Biochemist: Which surface does this nanobody cover on its target, the ribosomal protein S18 acetylase RimI from Aeromicrobium?

Target: MTARIRPVEPDDWSRWRAIRLRALDEDAPAFACSAHAWLDGGDTEQRWRERIAAPGRLFLATMDGRDVAMIGLAPGDEPELISMWVAPEARRSGIGVALVETVVREAGARALSLRVMALNAGAIAFYERCGFVLTGDPVDDEGTLTMRRDGPTATTTWSPPAERPRRPGGPPPARSADQ

Starting nanobody: EVQLLESGGGLVQPGGSLRLSCAASGFTFSTSDMSWVRQAPGKGPEWVSGIRSNSGNKYYADSVQGRFTISRDNSKNTLYLQMNSLRAEDTAVYYCARQHFDLFDGYFSLNGIVSRGQGTLVTVSS

Backbone model:
């Protein structure tokens, strides 16, 4: 069981696209609106490259030469764990924990947050094992709860500021594509 | 009934500043992701900025990065946009919006605008 986790670069756009579309197809109830948004909002190489180059970090996990899992870290003073998915054939292999540990290391001394479907007790239990705690905030309009992992108590160890690409800047402009 | 009431627009010279406000009611503001969208005369809508409810993380379009600051005050159910170093191309009607953040993609969803207000006009003119 040898999983290899690597950061995603813009030239990896087709691999990132492929695993994202697979996740949406196989676990559509968790991501159903996102699948339709990508089909309608532009499924182009340029868009995927721009997403990957945006602030934050994206990671792929490969097992036996196949991309089987993904995770992301959205930018911020309190970054967010996003885009977590592990293919069924790679579940129970420790890849999920390894992906979370990767974004925890990337977050460094900062607190890390995520949202998880309130009805997904398995995911909540998984994140609790990874050190996340429910914040007590109410369920949001999408049915999610917020979990948070405080930074390590050794946060007094200063690290140089990360050199993150600031270009292109934030998320893509809102579009009137659905109008 | 959901209401989003923008205010603070007006006429300002290039290089000037304005602060927009959006009073929200009819939904749970503190758990809603919020954004600003603008529409210049004769052009389509352009997303400007968004702010997460859980983390408070802020997102900006390239065209406004470093000049605009989004913020929120959950105790007042109010969203703000501080606009500095205004340029003629910032002239637009600015809308406050509830916009879903796509947890899978890690961006505000392109089709995720749930509701928006009537807008407030910002005119940047020398």
């Amino acid at each position: 069981m040898t999983a290899r986790i690597r950061p995603v670069e813009p030239d990896d756009w087709s691999r990132w696209r492929a695993i994202r579309l697979r996740a949406l197809d196989e676990d559509a109830p968790a991501f159903a609106c996102s699948a339709h948004a990508w089909l309608d909002g532009g499924d182009t190489e340029q868009r995927w490259r721009e997403r990957i180059a945006a602030p934050g970090r994206l990671f792929l996990a490969t097992m036996d030469g196949r991309d089987v899992a993904m995770i992301g870290l959205a930018p911020g003073d309190e970054p967010e764990l996003i885009s977590m998915w592990v293919a069924p054939e790679a579940r129970r292999s420790g890849i999920g924990v390894a992906l979370v540990e990767t974004v925890v290391r990337e977050a460094g001394a900062r607190a890390l947050s995520l949202r998880v479907m309130a009805l997904n007790a398995g995911a909540i239990a998984f994140y609790e094992r990874c050190g996340f705690v429910l914040t007590g905030d109410p369920v949001d309009d999408e049915g999610t709860l917020t979990m948070r992992r405080d930074g390590p108590t050794a946060t007094t160890t200063w690290s140089p500021p990360a050199e993150r690409p600031r270009r292109p800047g934030g998320p893509p402009p809102a579009r009137s594509a659905d109008q | 009934e959901v209401q989003l009431l923008e205010s603070g627009g007006g006429l300002v010279q290039p290089g000037g500043s304005l602060r927009l406000s959006c009073a929200a009611s009819g939904f749970t503001f503190s758990t809603s992701d919020m954004s600003w969208v603008r529409q210049a005369p004769g052009k389509g809508p352009e997303w400007v900025s968004g702010i997460r409810s859980n983390s408070g993380n802020k997102y900006y379009a390239d065209s406004v990065q470093g000049r605009f600051t989004i913020s929120r005050d959950n105790s007042k159910n109010t969203l703000y946009l501080q606009m500095n170093s205004l340029r003629a191309e910032d002239t637009a009607v600015y809308y406050c919006a509830r916009q879903h953040f796509d947890l899978f993609d890690g961006y505000f969803s392109l089709n995720g605008i749930v509701s928006r207000g009537q807008g407030t006009l910002v005119t940047v003119s020398s």

Structural biologist: It covers helices bearing target R20, L24 and R51, strands bearing M70 and R115, and loops around E80, S83 and D137 to E142. All structures and outcomes here are computed, not measured. Numbering runs sequentially along each chain, without an antibody scheme. Changes are made to the best binder so far, the template.

Biochemist: How does the first trial, S53→N, S55→G, Q99→V and F104→G, fare against the template?

Structural biologist: It is predicted to fare worse. No reliable pose emerges. Glycine removes a ring that rests against target R20, A23, L24, F31 and M70, a plausible cost, though the other changes may contribute.

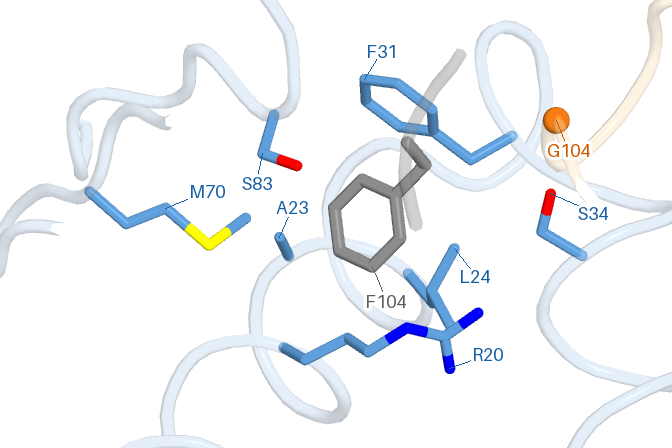
F104→G laid onto the earlier pose, with the old side chain gray, the new residue orange and target residues including R20, L24 and M70 blue. These views use one predicted model apiece and draw its polar contacts as dashes; only those that persist from model to model count as bonds in the text.

Biochemist: Is the effect of L103→F, S109→Q and L110→I on affinity positive, negative or null?

Structural biologist: Negative, by prediction. Of these, only binder L103 has steady contacts, touching target R115 and pairing backbones with S83. The variant's placement is uncertain, leaving the cause open.

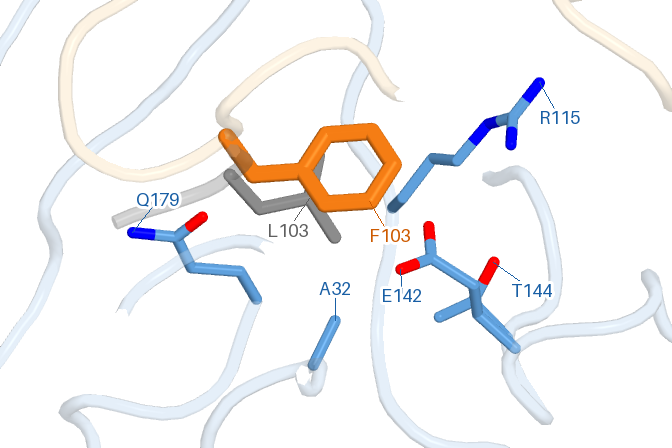
L103→F with target R115, E142 and T144.

Biochemist: Do S53→Q, F101→W and N111→L raise, lower or preserve binding?

Structural biologist: They lower predicted binding. Binder S53 hydrogen-bonds to target R115, while the other two only graze the surface. Added bulk may crowd the interface, but no dependable pose confirms that.

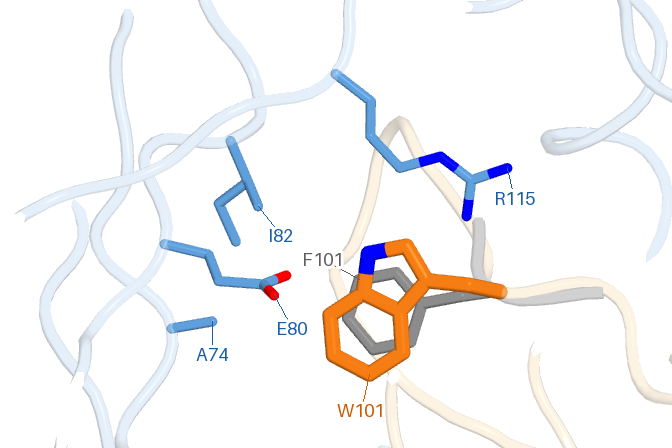
F101→W with target E80, I82 and R115.

Biochemist: True or false: the variant with N54→Q, F104→T and N111→V binds less tightly than the template.

Structural biologist: True, far less tightly in the model. It finds no convincing pose. Threonine probably cannot fill the ring's space, and binder N54's hydrogen bond to target E80 is also at risk.

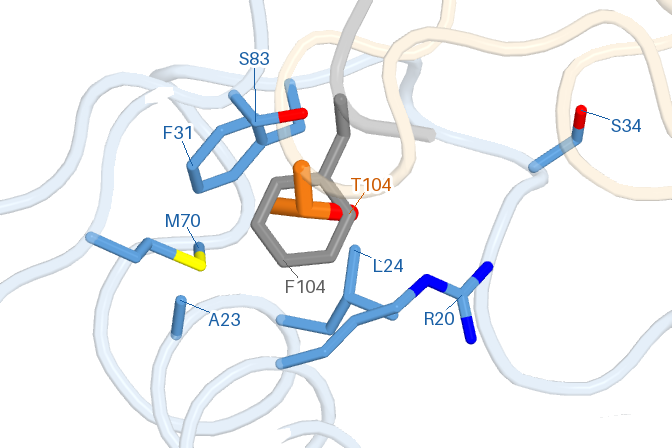
F104→T with target R20, A23, L24 and M70.

Biochemist: Does the Y107→R variant hold on as well as before?

Structural biologist: Yes, it is predicted to hold on even better, and becomes the template. Tyrosine lies against target A54, whereas arginine lies against R51. That packing may help, but the nearby positive charges of target R47 and R51 should repel it, so the contacts don't fully explain the gain.

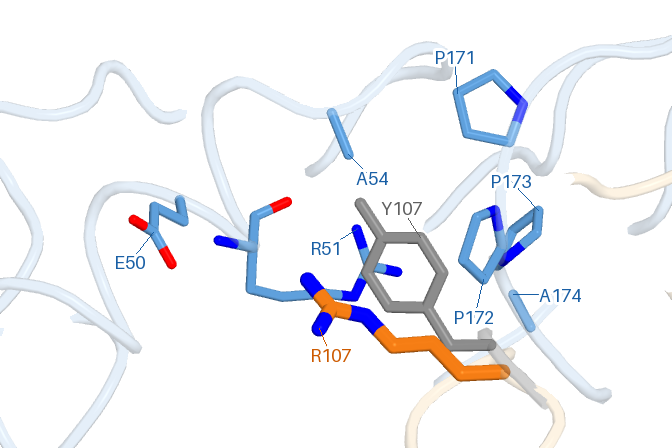
Y107→R with target E50, R51 and A54.

Biochemist: Is binding diminished by L103→Y?

Structural biologist: No, computed binding is about the same, and the template keeps leucine. Tyrosine still touches target R115, adds a hydrogen bond to it and pairs backbones with S83, without evident benefit.

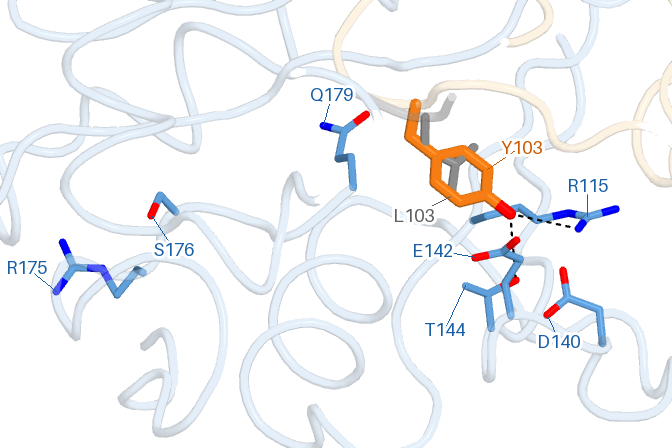
L103→Y with target R115, E142 and T144.

Biochemist: How does the trial of R52→Y, S53→R, S55→A and R98→L fare?

Structural biologist: Far worse, the prediction says. There is no trustworthy pose, but the changes remove the binder's salt bridges from R52 to target E80 and from R98 to target D141, plus a hydroxyl bonded to E80. Those acids probably need their partners.

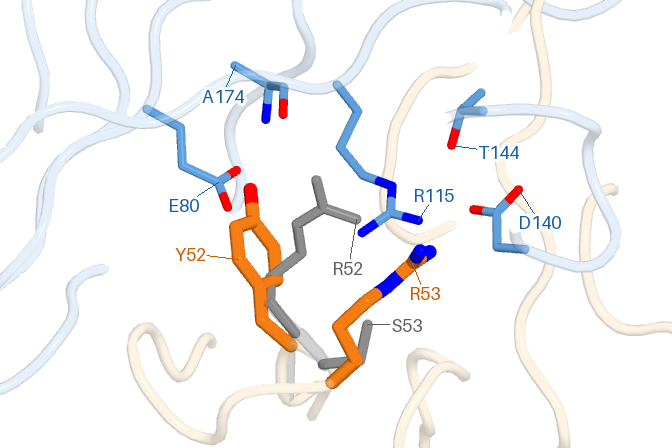
R52→Y and S53→R laid onto the earlier pose, with target E80, R115 and D140.

Biochemist: Is the effect of N54→V positive, negative or null?

Structural biologist: Negative for modelled affinity. Asparagine hydrogen-bonds to target E80 and touches R115 and T146. Valine's side chain cannot make that bond and sits against target D137 and T146. The pose shifts, and binder H100 loses its hydrogen bond to target E142.

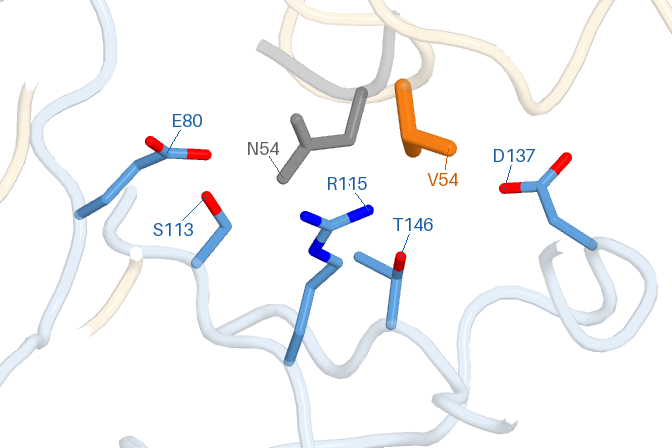
N54→V with target E80, R115, D137 and T146.

Biochemist: Do N54→G, S55→T and H100→R raise, lower or preserve binding?

Structural biologist: They raise predicted binding, and all three enter the template. Arginine replaces a hydrogen bond to target E142 with a salt bridge, which should suit that acidic loop. Glycine gives up its position's bond to target E80, but binder T55 keeps one and N57 gains one. No single change can take the credit.

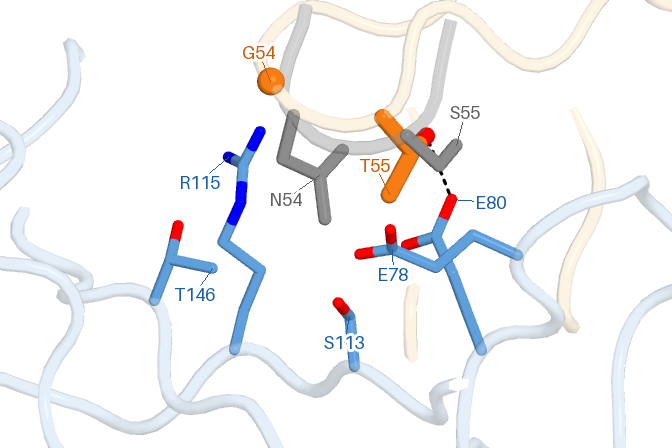
S55→T and N54→G with target E78, E80 and R115.

Biochemist: True or false: S53→N, F104→G and S109→D make binding less tight.

Structural biologist: True, as computed. Binder N53 still bonds to target R115, and binder D109 finds no lasting partner. Glycine makes backbone hydrogen bonds to target R20 and S83 but loses all the ring's packing, the likeliest cost. The pose also moves, and binder N57 lets go of target E80.

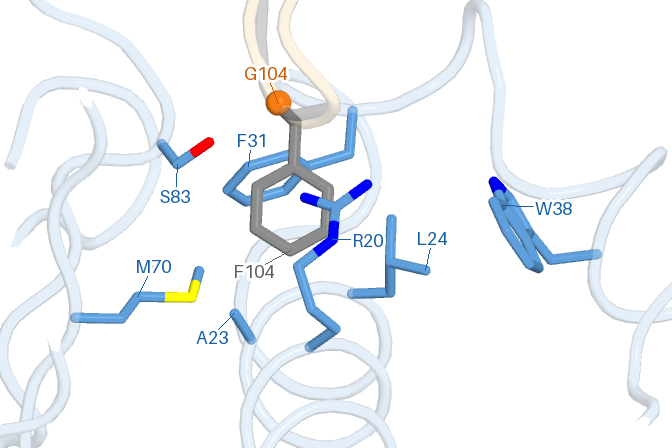
F104→G with target R20, L24, M70 and S83.

Biochemist: With G54→H, T55→R, F104→G and R107→P, does the nanobody hold on as well?

Structural biologist: No, it is expected to hold on far less well. Its position is unresolved. The side chains that meet target L24, M70, R51 and E80 are replaced together, and proline may also distort CDR3.

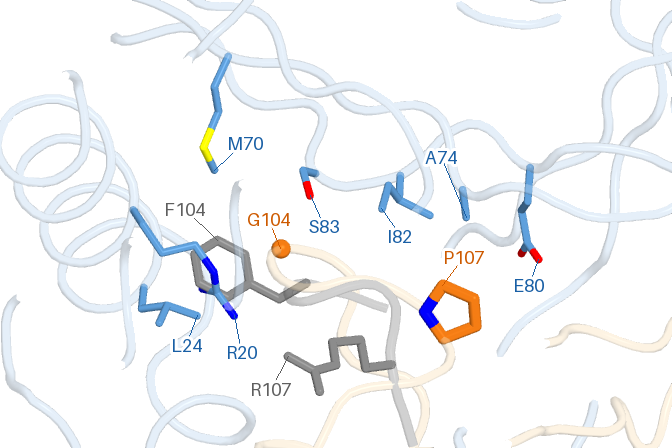
F104→G and R107→P with target R20, L24, M70 and I82.

Biochemist: Is binding diminished by L103→R?

Structural biologist: No, it is roughly unchanged in the prediction, so the template stays. Arginine keeps the backbone bond to target S83 and the contact with R115, and also reaches T144, while binder N57 loses its bond to target E80. A backbone bond needs no particular side chain, which may explain the tolerance.

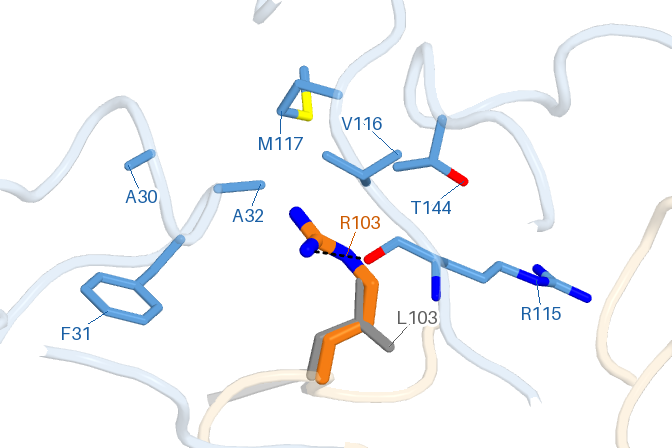
L103→R with target R115, M117 and T144.

Biochemist: How do T31→W, R98→N, F104→Q and R107→Y fare together?

Structural biologist: Far worse in the model. They remove the salt bridge to target D141, put a polar amide where the ring meets a largely hydrophobic patch, and undo the earlier gain at binder position 107. Without a settled pose, these remain suspected causes.

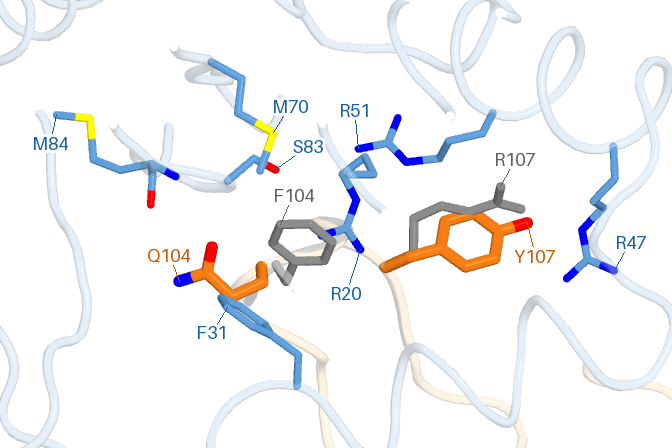
F104→Q and R107→Y with target R20, R47, R51 and M70.

Biochemist: Is the effect of D33→P positive, negative or null?

Structural biologist: Strongly negative for predicted affinity. Binder D33 only brushes target R115 in the template, and the variant cannot be placed reliably, so contacts don't explain it. Proline may disturb the backbone of CDR1.

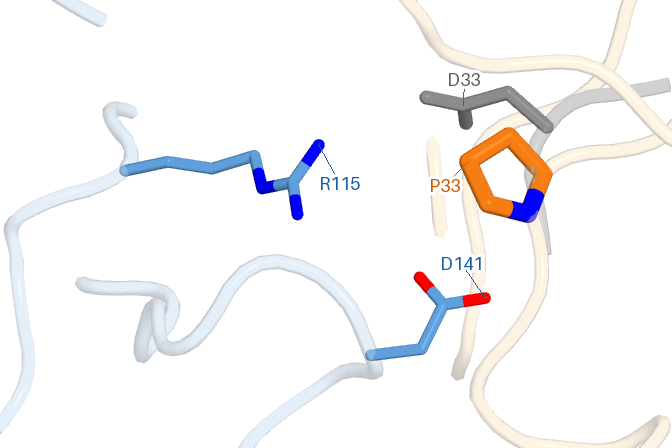
D33→P with target R115 and D141.

Biochemist: Does R98→Y raise, lower or preserve binding?

Structural biologist: It lowers computed binding. The salt bridge to target D141 becomes a hydrogen bond, and binder T31 loses touch with target D140. This lone change suggests that a positive charge serves better here than a neutral donor.

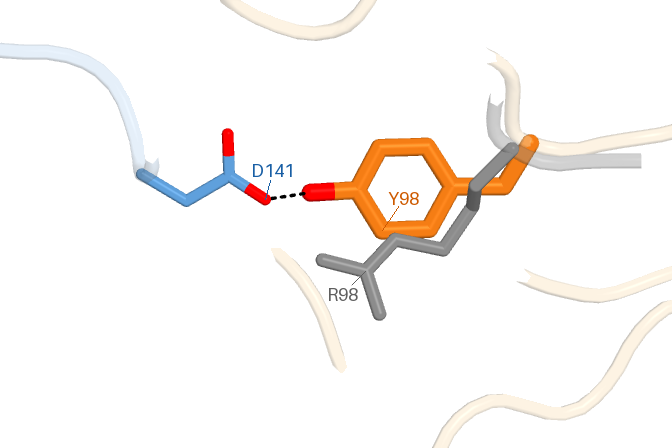
R98→Y with target D141.

Biochemist: True or false: R52→G, S53→L and T55→A weaken binding.

Structural biologist: True, and the predicted loss is large. No clear pose forms. None of the new side chains can make the old polar bonds to target E80 and R115, which probably loosens CDR2.

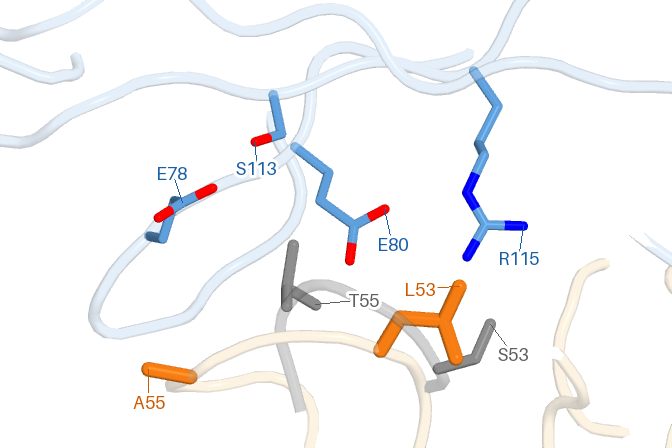
T55→A and S53→L laid onto the earlier pose, with target E78, E80 and R115.

Biochemist: Does the variant with T31→N, Q99→M, L103→R and F104→L hold on as well as before?

Structural biologist: Yes, and even better by prediction, so all four join the template. Where threonine touches target P138 and D140, asparagine keeps D140 and hydrogen-bonds to the backbones of V139 and D141. Leucine retains the ring's contacts except target F31. Binder R103 keeps its predecessor's contacts, and M99 has no steady ones. As the pose shifts, binder T55 leaves target E78 and E80, while binder R52 and Y59 settle against target R115 and A74, respectively. The new hydrogen bonds may help, but their effect isn't isolated.

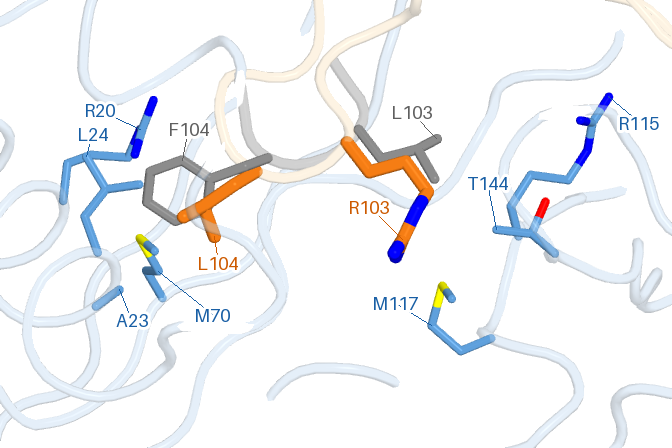
F104→L and L103→R with target R20, L24, M70 and R115.

Biochemist: Is binding diminished by N31→Y, S53→N and G54→T?

Structural biologist: Yes, modelled binding is diminished. Tyrosine leans on target P138 and D140 but loses the bond to V139, and asparagine keeps the side-chain bond to target R115 without the backbone one. These losses may outweigh threonine's new contact with target T146 and a new salt bridge from binder D102 to target R20.

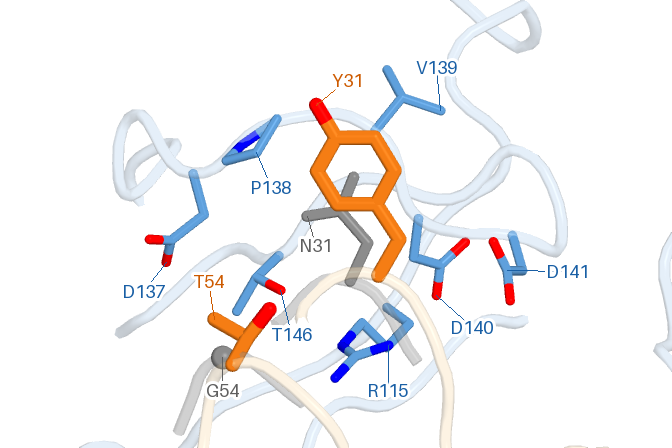
N31→Y and G54→T with target P138, V139, D140 and T146.

Biochemist: Which design comes out best?

Structural biologist: The one carrying T31→N, N54→G, S55→T, Q99→M, H100→R, L103→R, F104→L and Y107→R. It is predicted to bind far better than the start, with a confidently modelled interface.

Its sequence: EVQLLESGGGLVQPGGSLRLSCAASGFTFSNSDMSWVRQAPGKGPEWVSGIRSGTGNKYYADSVQGRFTISRDNSKNTLYLQMNSLRAEDTAVYYCARMRFDRLDGRFSLNGIVSRGQGTLVTVSS

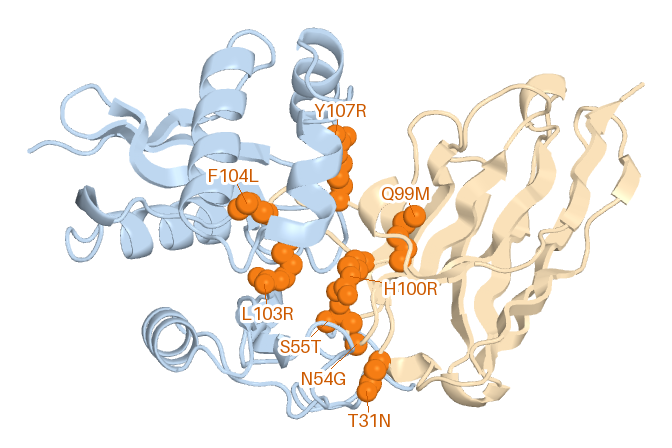
The whole final complex, with the target pale blue, the binder pale orange and side chains that differ from the start as orange spheres.

Biochemist: What does this target want from a binder?

Structural biologist: The predictions favor arginines at binder positions 98 and 100, facing target D141 and E142, with asparagine at 31 bonding to that loop's backbone. In CDR2 they favor R52 to pair with target E80, a small polar residue at 53 to bond with target R115, and glycine at 54. Binder position 104 appears to need a sizeable hydrophobic side chain, leucine or phenylalanine, against target A23, L24 and M70. Binder position 103 pairs backbones with target S83 and accepts leucine, tyrosine or arginine, while arginine beats tyrosine at 107. Binder D105, never varied, forms salt bridges to target R20 and R51.

The predictions disfavor proline at binder position 33, valine at 54 and losing the charge at 98. On the weaker evidence of grouped changes, they also disfavor glycine or polar residues at 104 and stripping CDR2 of its polar side chains.